# Nanobody substitutions at the TonB interface

The target is protein TonB from Alphaproteobacteria.

Target sequence: MMVCAGMVMAAGPMLAAPAAFAGDAGLVAKKRVAPVYPRGAERRKIEGHVVVTYNVNTDGSVSDVAVAEAVPEGVFDDAAVKAVSKWKYKPIESPVKGARAKIGFKLQS

Starting nanobody, numbered sequentially along the chain: QVQLQESGGGLVQAGGSLRLSCAASGRTSSIFAMGWFRQAPGKEREFVAAIILSAGYRKYVDSVKGRFTISRDNSKNTVYLEMNSLKPEDTAVYYCGAAADSVYYLNDADEYDYWGQGTQVTVSS

The predicted pose of the binder on its target:
Amino acid sequence: MMVCAGMVMAAGPMLAAPAAFAGDAGLVAKKRVAPVYPRGAERRKIEGHVVVTYNVNTDGSVSDVAVAEAVPEGVFDDAAVKAVSKWKYKPIESPVKGARAKIGFKLQS
Amino acid sequence: QVQLQESGGGLVQAGGSLRLSCAASGRTSSIFAMGWFRQAPGKEREFVAAIILSAGYRKYVDSVKGRFTISRDNSKNTVYLEMNSLKPEDTAVYYCGAAADSVYYLNDADEYDYWGQGTQVTVSS
């Protein structure tokens, strides 16, 4: 089962708690890096999301990071991918393929 | 400091293939992403492809998708650009760039901290 990760740049108690959930794969986040809101998008008040896919290696590192969906296209892709590229999970007995994370970019008004 | 050395350029007929290499040395642990840019005479340097070294995320300009492939070696100190189905409009000096994890946009040449000297690719019709 794929687990979506929600990442919120604005303050909110319930949104700050959720992270990508490890389903039957047994994934436990060890390090979760938040994306940096692109400065141009922040100034222009653009919001959106990116769905990122990736594999988790047995040592807990991520690989084969790719963008499955980006709204709007070309705005948040690199920020989301840069953050996910730095994620770490607790080591696992066998690799997990096709993990998913939905990364939201929301501004606090 | 980081030094970048490109190789693999040359003259090739349209439809042909070339493989470019870019070897990084020095403080290579500081490199987050590497990319290929190209500059044709009288034009500005344009993005071709980039890779995040640790994660293997690859980004391409639309005009080369399906024809070019960026990759890296096991050490993650060398990146490659495999160029297939080459066209005369691919003629340019190809530059390798390296960026620290402060990079915001992988396709923005201004965000790359280190550059190689470039390697010429010429595609004849």

All structures and effects described here come from computation, and none has been measured experimentally.

## Around the target's Lys82 and Lys86

The first mutant is p.Asp101Ala, in the binder's CDR3. Asp101 forms a salt bridge with the target's Lys86 and a backbone hydrogen bond to its Lys82. Predicted binding is greatly reduced, and the mutant cannot be placed reliably on TonB. Alanine keeps the backbone but loses the charge, so the carboxylate probably helps anchor the loop to this lysine-bearing helix.

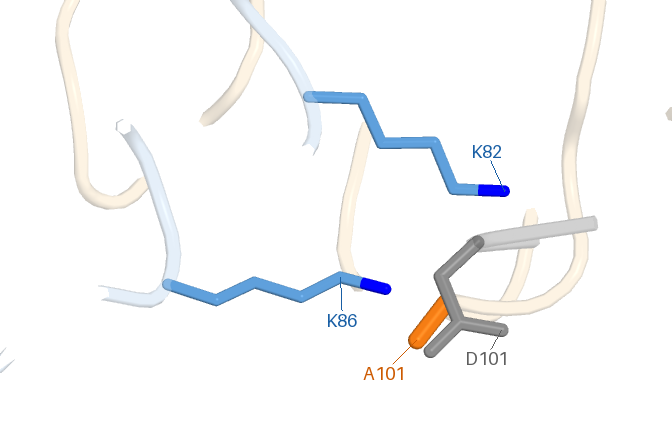
The p.Asp101Ala substitution beside Lys82 and Lys86, with the old side chain gray, the new one orange and target residues blue. These views use one predicted model apiece and draw its polar contacts as dashes; the description keeps to bonds found in a majority of the models.

In p.Ala55Gly + p.Val103Gln, CDR2's Ala55 starts out against the target's Val65 and Ser85, with backbone-to-backbone hydrogen bonds to Asp64 and Val65. CDR3's Val103 makes a backbone hydrogen bond to Lys82. The pair is predicted to weaken binding sharply, leaving no trustworthy arrangement. Glycine may loosen the CDR2 turn, though either substitution could be responsible.

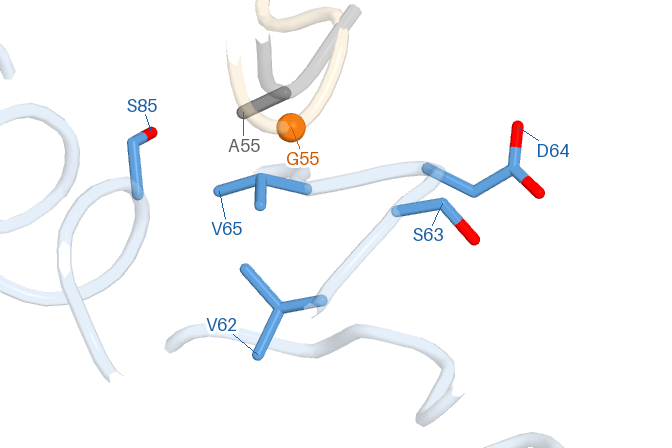
The p.Ala55Gly site with target residues Asp64, Val65 and Ser85.

Next, p.Phe32Ala + p.Ser102Asn replaces a CDR1 ring lying against the target's Lys82 and Lys86, and a CDR3 serine that only grazes Lys82. This is expected to reduce affinity heavily, and the binding mode becomes uncertain. Lysine's hydrocarbon stem is a good resting surface for a ring, so losing phenylalanine is a plausible, but not isolated, cause.

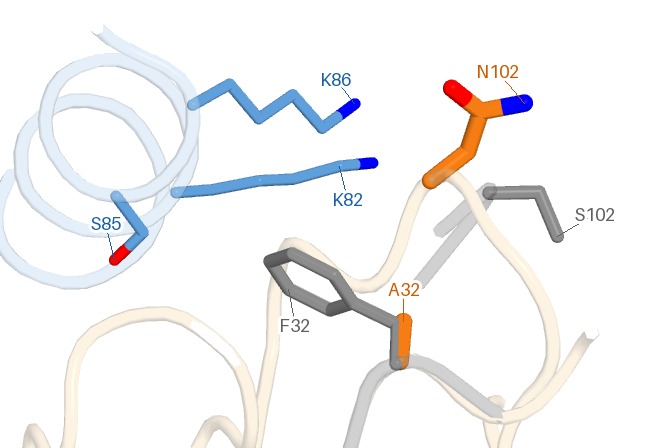
The p.Phe32Ala + p.Ser102Asn mutant overlaid on the earlier pose, near Lys82, Ser85 and Lys86.

With p.Asp101Tyr + p.Leu106His, the binder exchanges its salt bridge partner for Lys86 and a leucine that leans on the target's Asp78 and hydrogen-bonds to it through the backbone. Predicted binding falls steeply, without a dependable complex. Removing the charge at 101 could be enough, as the alanine mutant suggests, so the histidine's effect remains unknown.

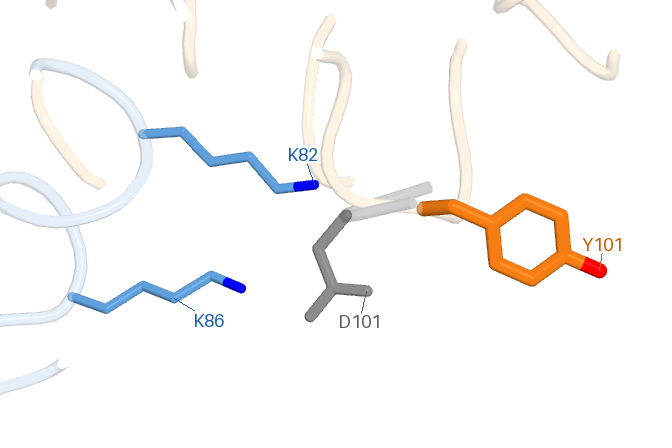
The p.Asp101Tyr substitution overlaid on the earlier pose, beside Lys82 and Lys86.

## CDR2 near Val65, and neighboring loops

The mutant p.Gly56Trp + p.Tyr57Asn alters adjacent CDR2 residues. Gly56 just brushes the target's Val65, while Tyr57 covers Val65, Val67 and Val81. A large loss of affinity is predicted, and no clear docking emerges. Asparagine would cover these valines poorly, and tryptophan may not fit where glycine sat.

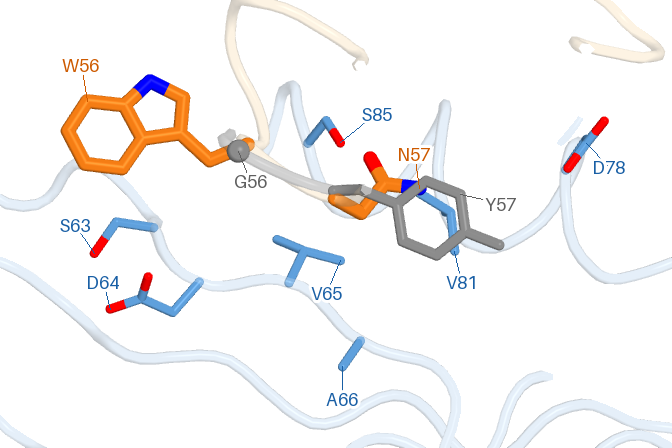
The p.Gly56Trp + p.Tyr57Asn mutant overlaid on the earlier pose, near Asp64, Val65, Ala66 and Val81.

In p.Ala55Ser + p.Asn107Ser, the old residues are the alanine nestled against the target's Val65 and Ser85 and a CDR3 asparagine in marginal contact with Asp78. Predicted binding is improved, and this becomes the best design so far. Ser55 keeps alanine's contacts and adds a hydrogen bond to Ser85. Ser107 has no lasting contact, and the binder's Asp101 gains a salt bridge with Lys82. A small hydroxyl reaching a polar partner is an attractive explanation, although the substitutions are not tested separately.

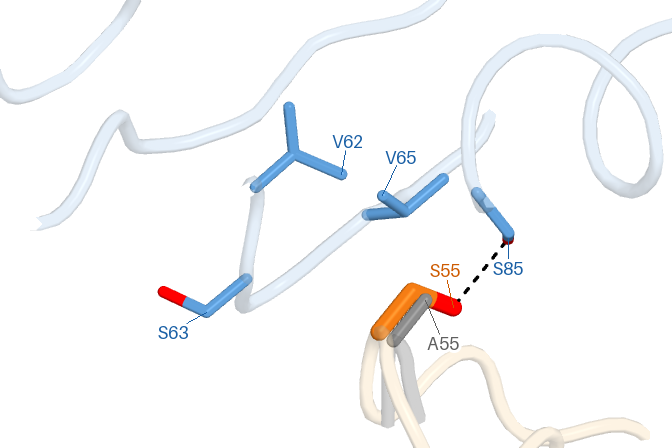
The p.Ala55Ser substitution among target residues Val62, Ser63, Val65 and Ser85.

On that background, p.Phe32Ile + p.Val103Arg changes the ring resting on the target's Lys82 and Lys86 and the valine whose backbone bonds to Lys82. The mutant is expected to bind far more weakly, and its position is unresolved. Isoleucine lacks the ring's flat face, and arginine brings positive charge toward the lysines. Either could hurt.

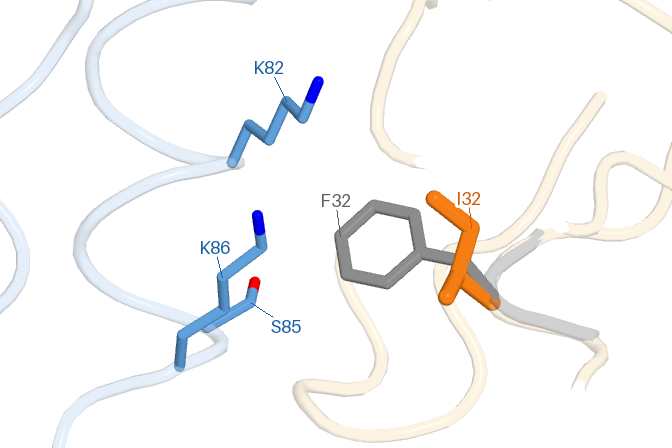
The p.Phe32Ile substitution overlaid on the earlier pose, with Lys82, Ser85 and Lys86.

The single substitution p.Ser55Leu replaces the serine that hydrogen-bonds to the target's Ser85 and pairs its backbone with Asp64 and Val65. It is predicted to weaken binding severely, and no convincing complex forms. Since alanine also fits here without a hydroxyl, leucine's bulk is the likelier problem.

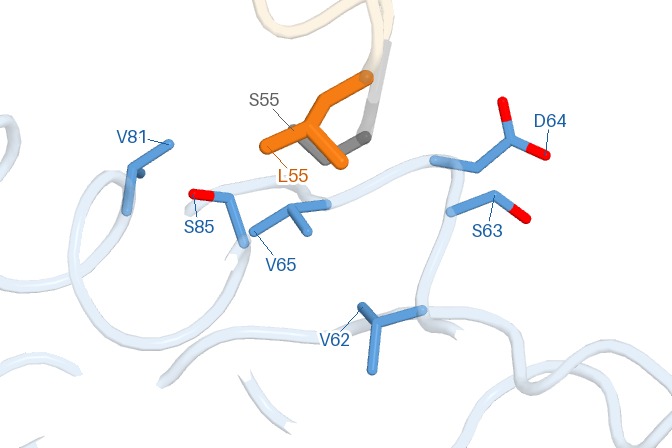
The p.Ser55Leu substitution surrounded by Asp64, Val65, Val81 and Ser85.

## The target's helix face and the base of CDR3

In p.Ile52Glu + p.Leu106His, the binder's Ile52 originally sits against the target's Val81 and Ser85, and Leu106 against Asp78. Predicted binding is much reduced, with no well-defined orientation. Burying a carboxylate against valine is probably costly, but the histidine may contribute too.

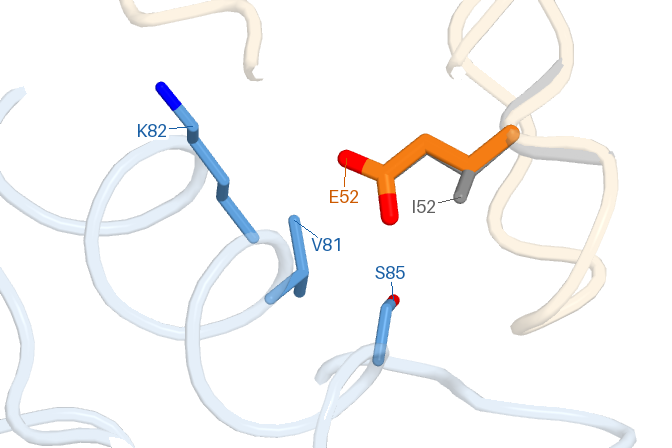
The p.Ile52Glu substitution overlaid on the earlier pose, facing Val81, Lys82 and Ser85.

Both halves of p.Phe32Tyr + p.Asp101Ser concern the target's Lys82 and Lys86: Phe32 lies across them, and Asp101 now forms salt bridges with both. Expected affinity drops drastically, and the complex is not predicted with confidence. Serine is polar but uncharged, which fits the earlier losses at 101. Tyrosine at 32 cannot be judged from this pair.

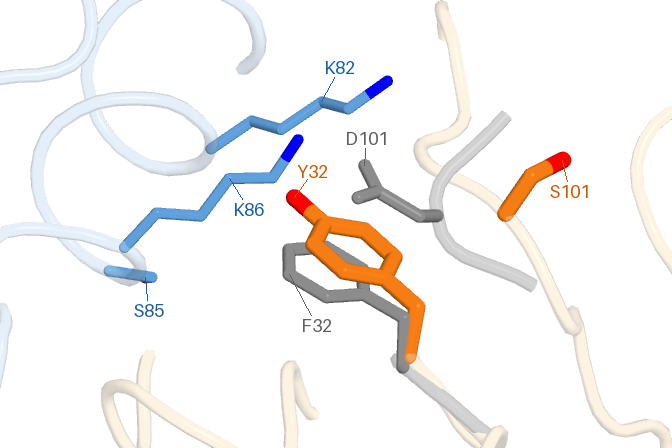
The p.Phe32Tyr + p.Asp101Ser mutant overlaid on the earlier pose, near Lys82, Ser85 and Lys86.

Near the end of CDR3, p.Asp113Ala replaces a residue with no persistent target contact. The substitution is expected to enhance affinity and joins the best design so far. Ala113 also stays clear of TonB, while the binder's Asp101 settles against Lys86 and loses its salt bridge with Lys82. These contacts do not explain the gain, which may reflect an indirect effect on loop shape.

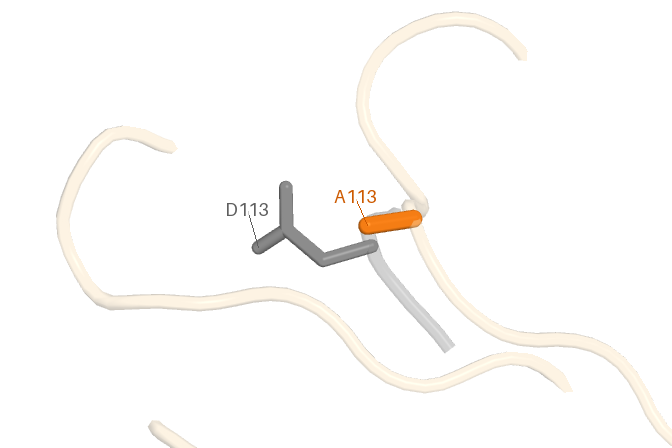
The p.Asp113Ala substitution, with no target residue close enough to be drawn.

The mutant p.Ile52Gln changes only the isoleucine touching the target's Val81 and Ser85. Predicted binding is greatly reduced, and the nanobody has no reliable placement. Glutamine is neutral, so polarity or loss of the branched shape seems sufficient to disrupt this contact, even without a charge.

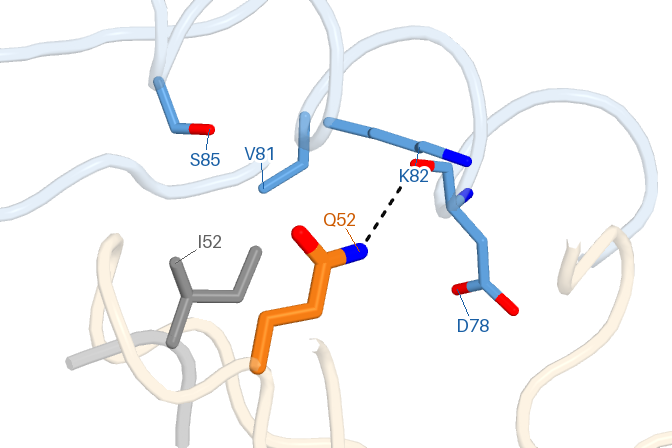
The p.Ile52Gln substitution near Asp78, Val81, Lys82 and Ser85.

## The Pro38 loop, Asp78 and the CDR2 contacts

In p.Lys59His + p.Tyr104Gln, CDR2's Lys59 starts with a salt bridge to the target's Asp78. CDR3's Tyr104 by now rests on Pro38 and hydrogen-bonds to the backbone of Tyr37 and Arg39. Together the substitutions are predicted to weaken binding greatly. His59 holds no stable contact, and Gln104 only skims Arg39 and Asp78. Mostly neutral histidine is a poor stand-in for lysine, but both sites lose contacts and may share the cost.

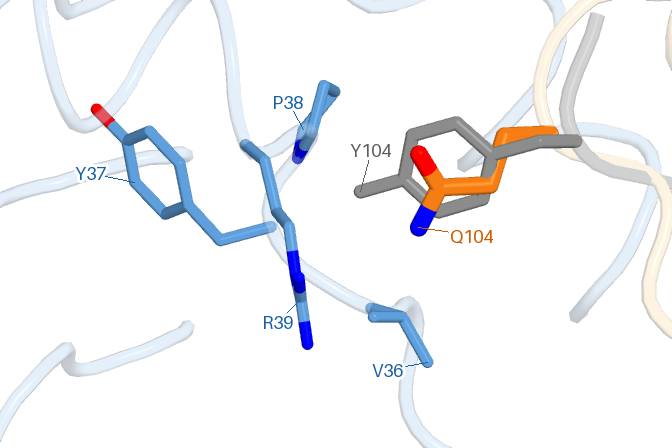
The p.Tyr104Gln substitution beside Val36, Tyr37, Pro38 and Arg39.

Next door, p.Tyr105Ala removes a binder ring in light contact with the target's Pro38 and Asp78. Predicted binding is reduced, though less severely. Ala105 retains only a faint touch on Asp78, and the binder's Tyr57 loses contact with Ala66. The ring may therefore help seat the nanobody as a whole.

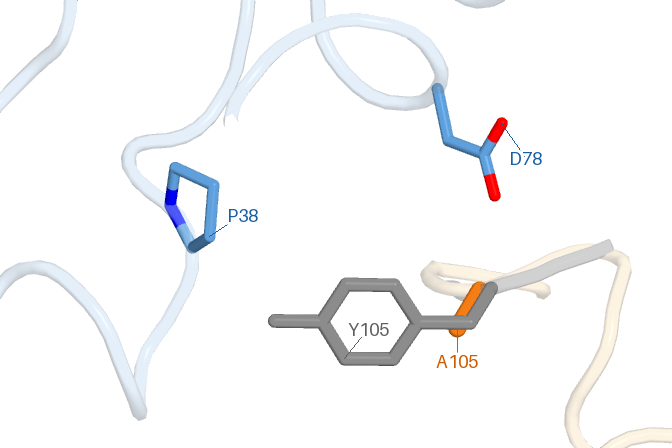
The p.Tyr105Ala substitution with target residues Pro38 and Asp78.

With p.Tyr57Gln, the residue replaced spans the target's Val65, Ala66, Val67 and Val81. Affinity is expected to fall sharply, and the docking is uncertain. This isolates position 57 and agrees with the earlier asparagine mutant: a polar amide apparently cannot replace a broad ring on this hydrophobic patch.

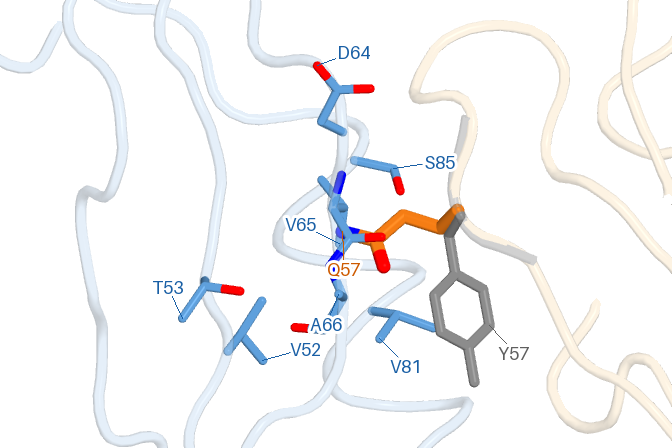
The p.Tyr57Gln substitution overlaid on the earlier pose, near Val65, Ala66 and Val81.

The pair p.Gly56Lys + p.Leu106Tyr enlarges the glycine skirting the target's Val65 and the leucine lying on Asp78. Predicted binding is far weaker, with no credible arrangement. Crowding at either site would fit the earlier mutants, but neither position is changed alone.

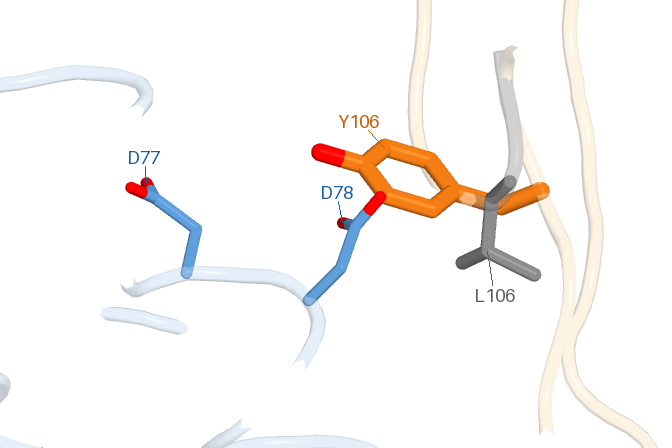
The p.Leu106Tyr substitution overlaid on the earlier pose, beside Asp77 and Asp78.

In p.Ile52Arg, the binder's contact with Val81 and Ser85 changes again. A large reduction in binding is predicted, and the complex is poorly defined. Acidic, neutral polar and basic replacements all accompany losses, suggesting that this spot needs a compact hydrophobic side chain.

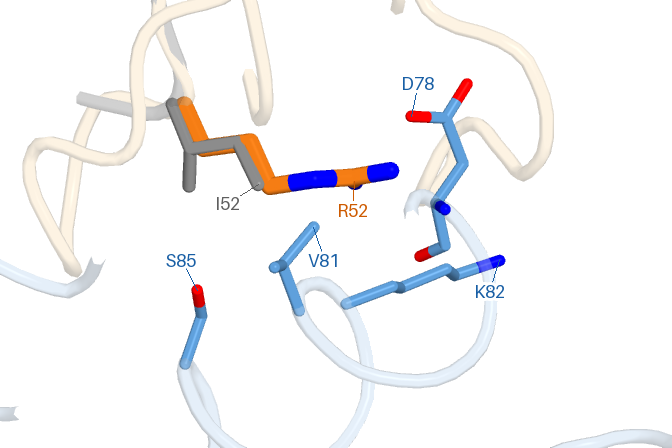
The p.Ile52Arg substitution overlaid on the earlier pose, with Asp78, Val81, Lys82 and Ser85.

The mutant p.Tyr104Glu replaces the ring that touches the target's Pro38 and bonds to the Tyr37 and Arg39 backbone. It is predicted to strengthen binding and becomes the best design so far. Glu104 keeps the Pro38 contact and the Arg39 backbone bond, but not the bond to Tyr37. The binder's Tyr105 gains a hydrogen bond to the backbone of Val75, Val103 now leans on Lys82, and Ile52 trades Ser85 for Lys82.

A slimmer side chain may let CDR3 settle closer, and negative charge may suit the nearby Arg39, although no salt bridge appears. Similarly sized glutamine came with the loss of Lys59, so that mutant cannot separate shape from charge.

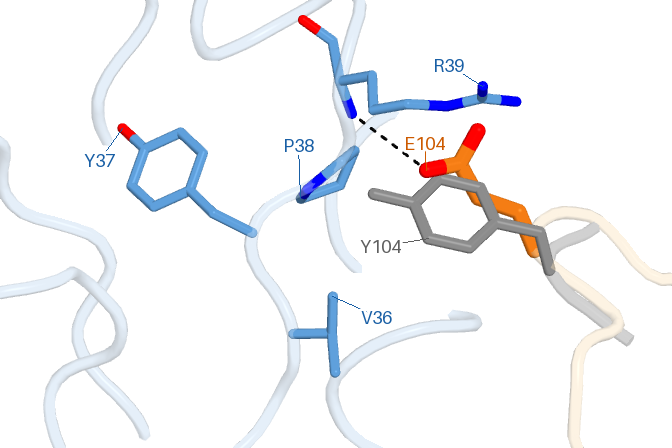
The p.Tyr104Glu substitution beside Val36, Tyr37, Pro38 and Arg39.

In p.Ser55Asn, the old serine again supplies the hydrogen bond to the target's Ser85 and the backbone pairing with Asp64 and Val65. Predicted binding is strongly reduced. Asn55 still bonds to Ser85 and Asp64 and touches Ser63 and Val65, but loses the Val65 backbone bond. The binder's Phe32 also leaves Lys86, and Ile52 leaves Val81 and Lys82. As with leucine, extra bulk probably pushes the binder out of position.

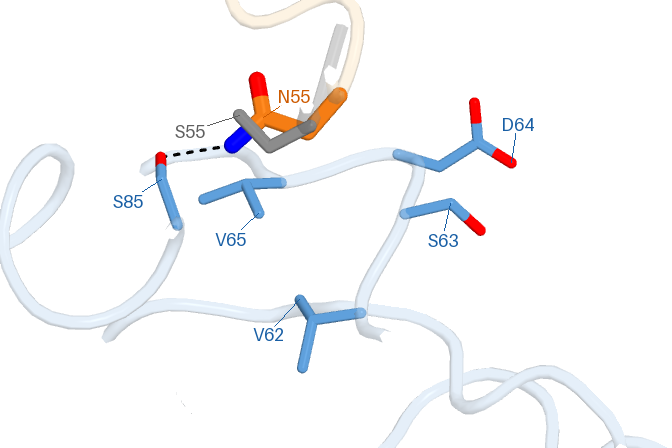
The p.Ser55Asn substitution among Ser63, Asp64, Val65 and Ser85.

## What TonB wants from a binder

The best design overall carries p.Ala55Ser + p.Tyr104Glu + p.Asn107Ser + p.Asp113Ala. Its interface is confidently modelled, and its predicted binding is greatly improved over the starting nanobody.

Final sequence: QVQLQESGGGLVQAGGSLRLSCAASGRTSSIFAMGWFRQAPGKEREFVAAIILSSGYRKYVDSVKGRFTISRDNSKNTVYLEMNSLKPEDTAVYYCGAAADSVEYLSDADEYAYWGQGTQVTVSS

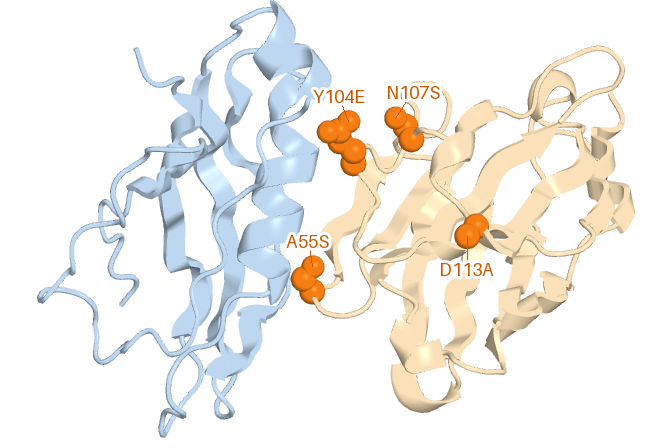
The final complex, with TonB pale blue, the nanobody pale orange and side chains that differ from the start as orange spheres.

The predictions favor hydrophobic cover for the target's valines, with an aromatic residue at binder position 57 over Val65, Val67 and Val81, and isoleucine at 52 against Val81. Position 55 should be small enough to preserve backbone pairing with Asp64 and Val65, and serine there also reaches Ser85.

Along the target's helix, they favor Asp101 opposite Lys86. Keeping Lys59 opposite Asp78, Phe32 across the lysines, and Gly56, Val103 and Leu106 is prudent, though these are only changed in pairs. Toward Pro38 and Arg39, glutamate at 104 with tyrosine at 105 is preferred. Alanine at 113 helps without touching the target, while the contribution of Ser107 is unresolved.

The main things the predictions argue against are polar or charged side chains at 52, amides at 57, added bulk at 55, and loss of the negative charge at 101.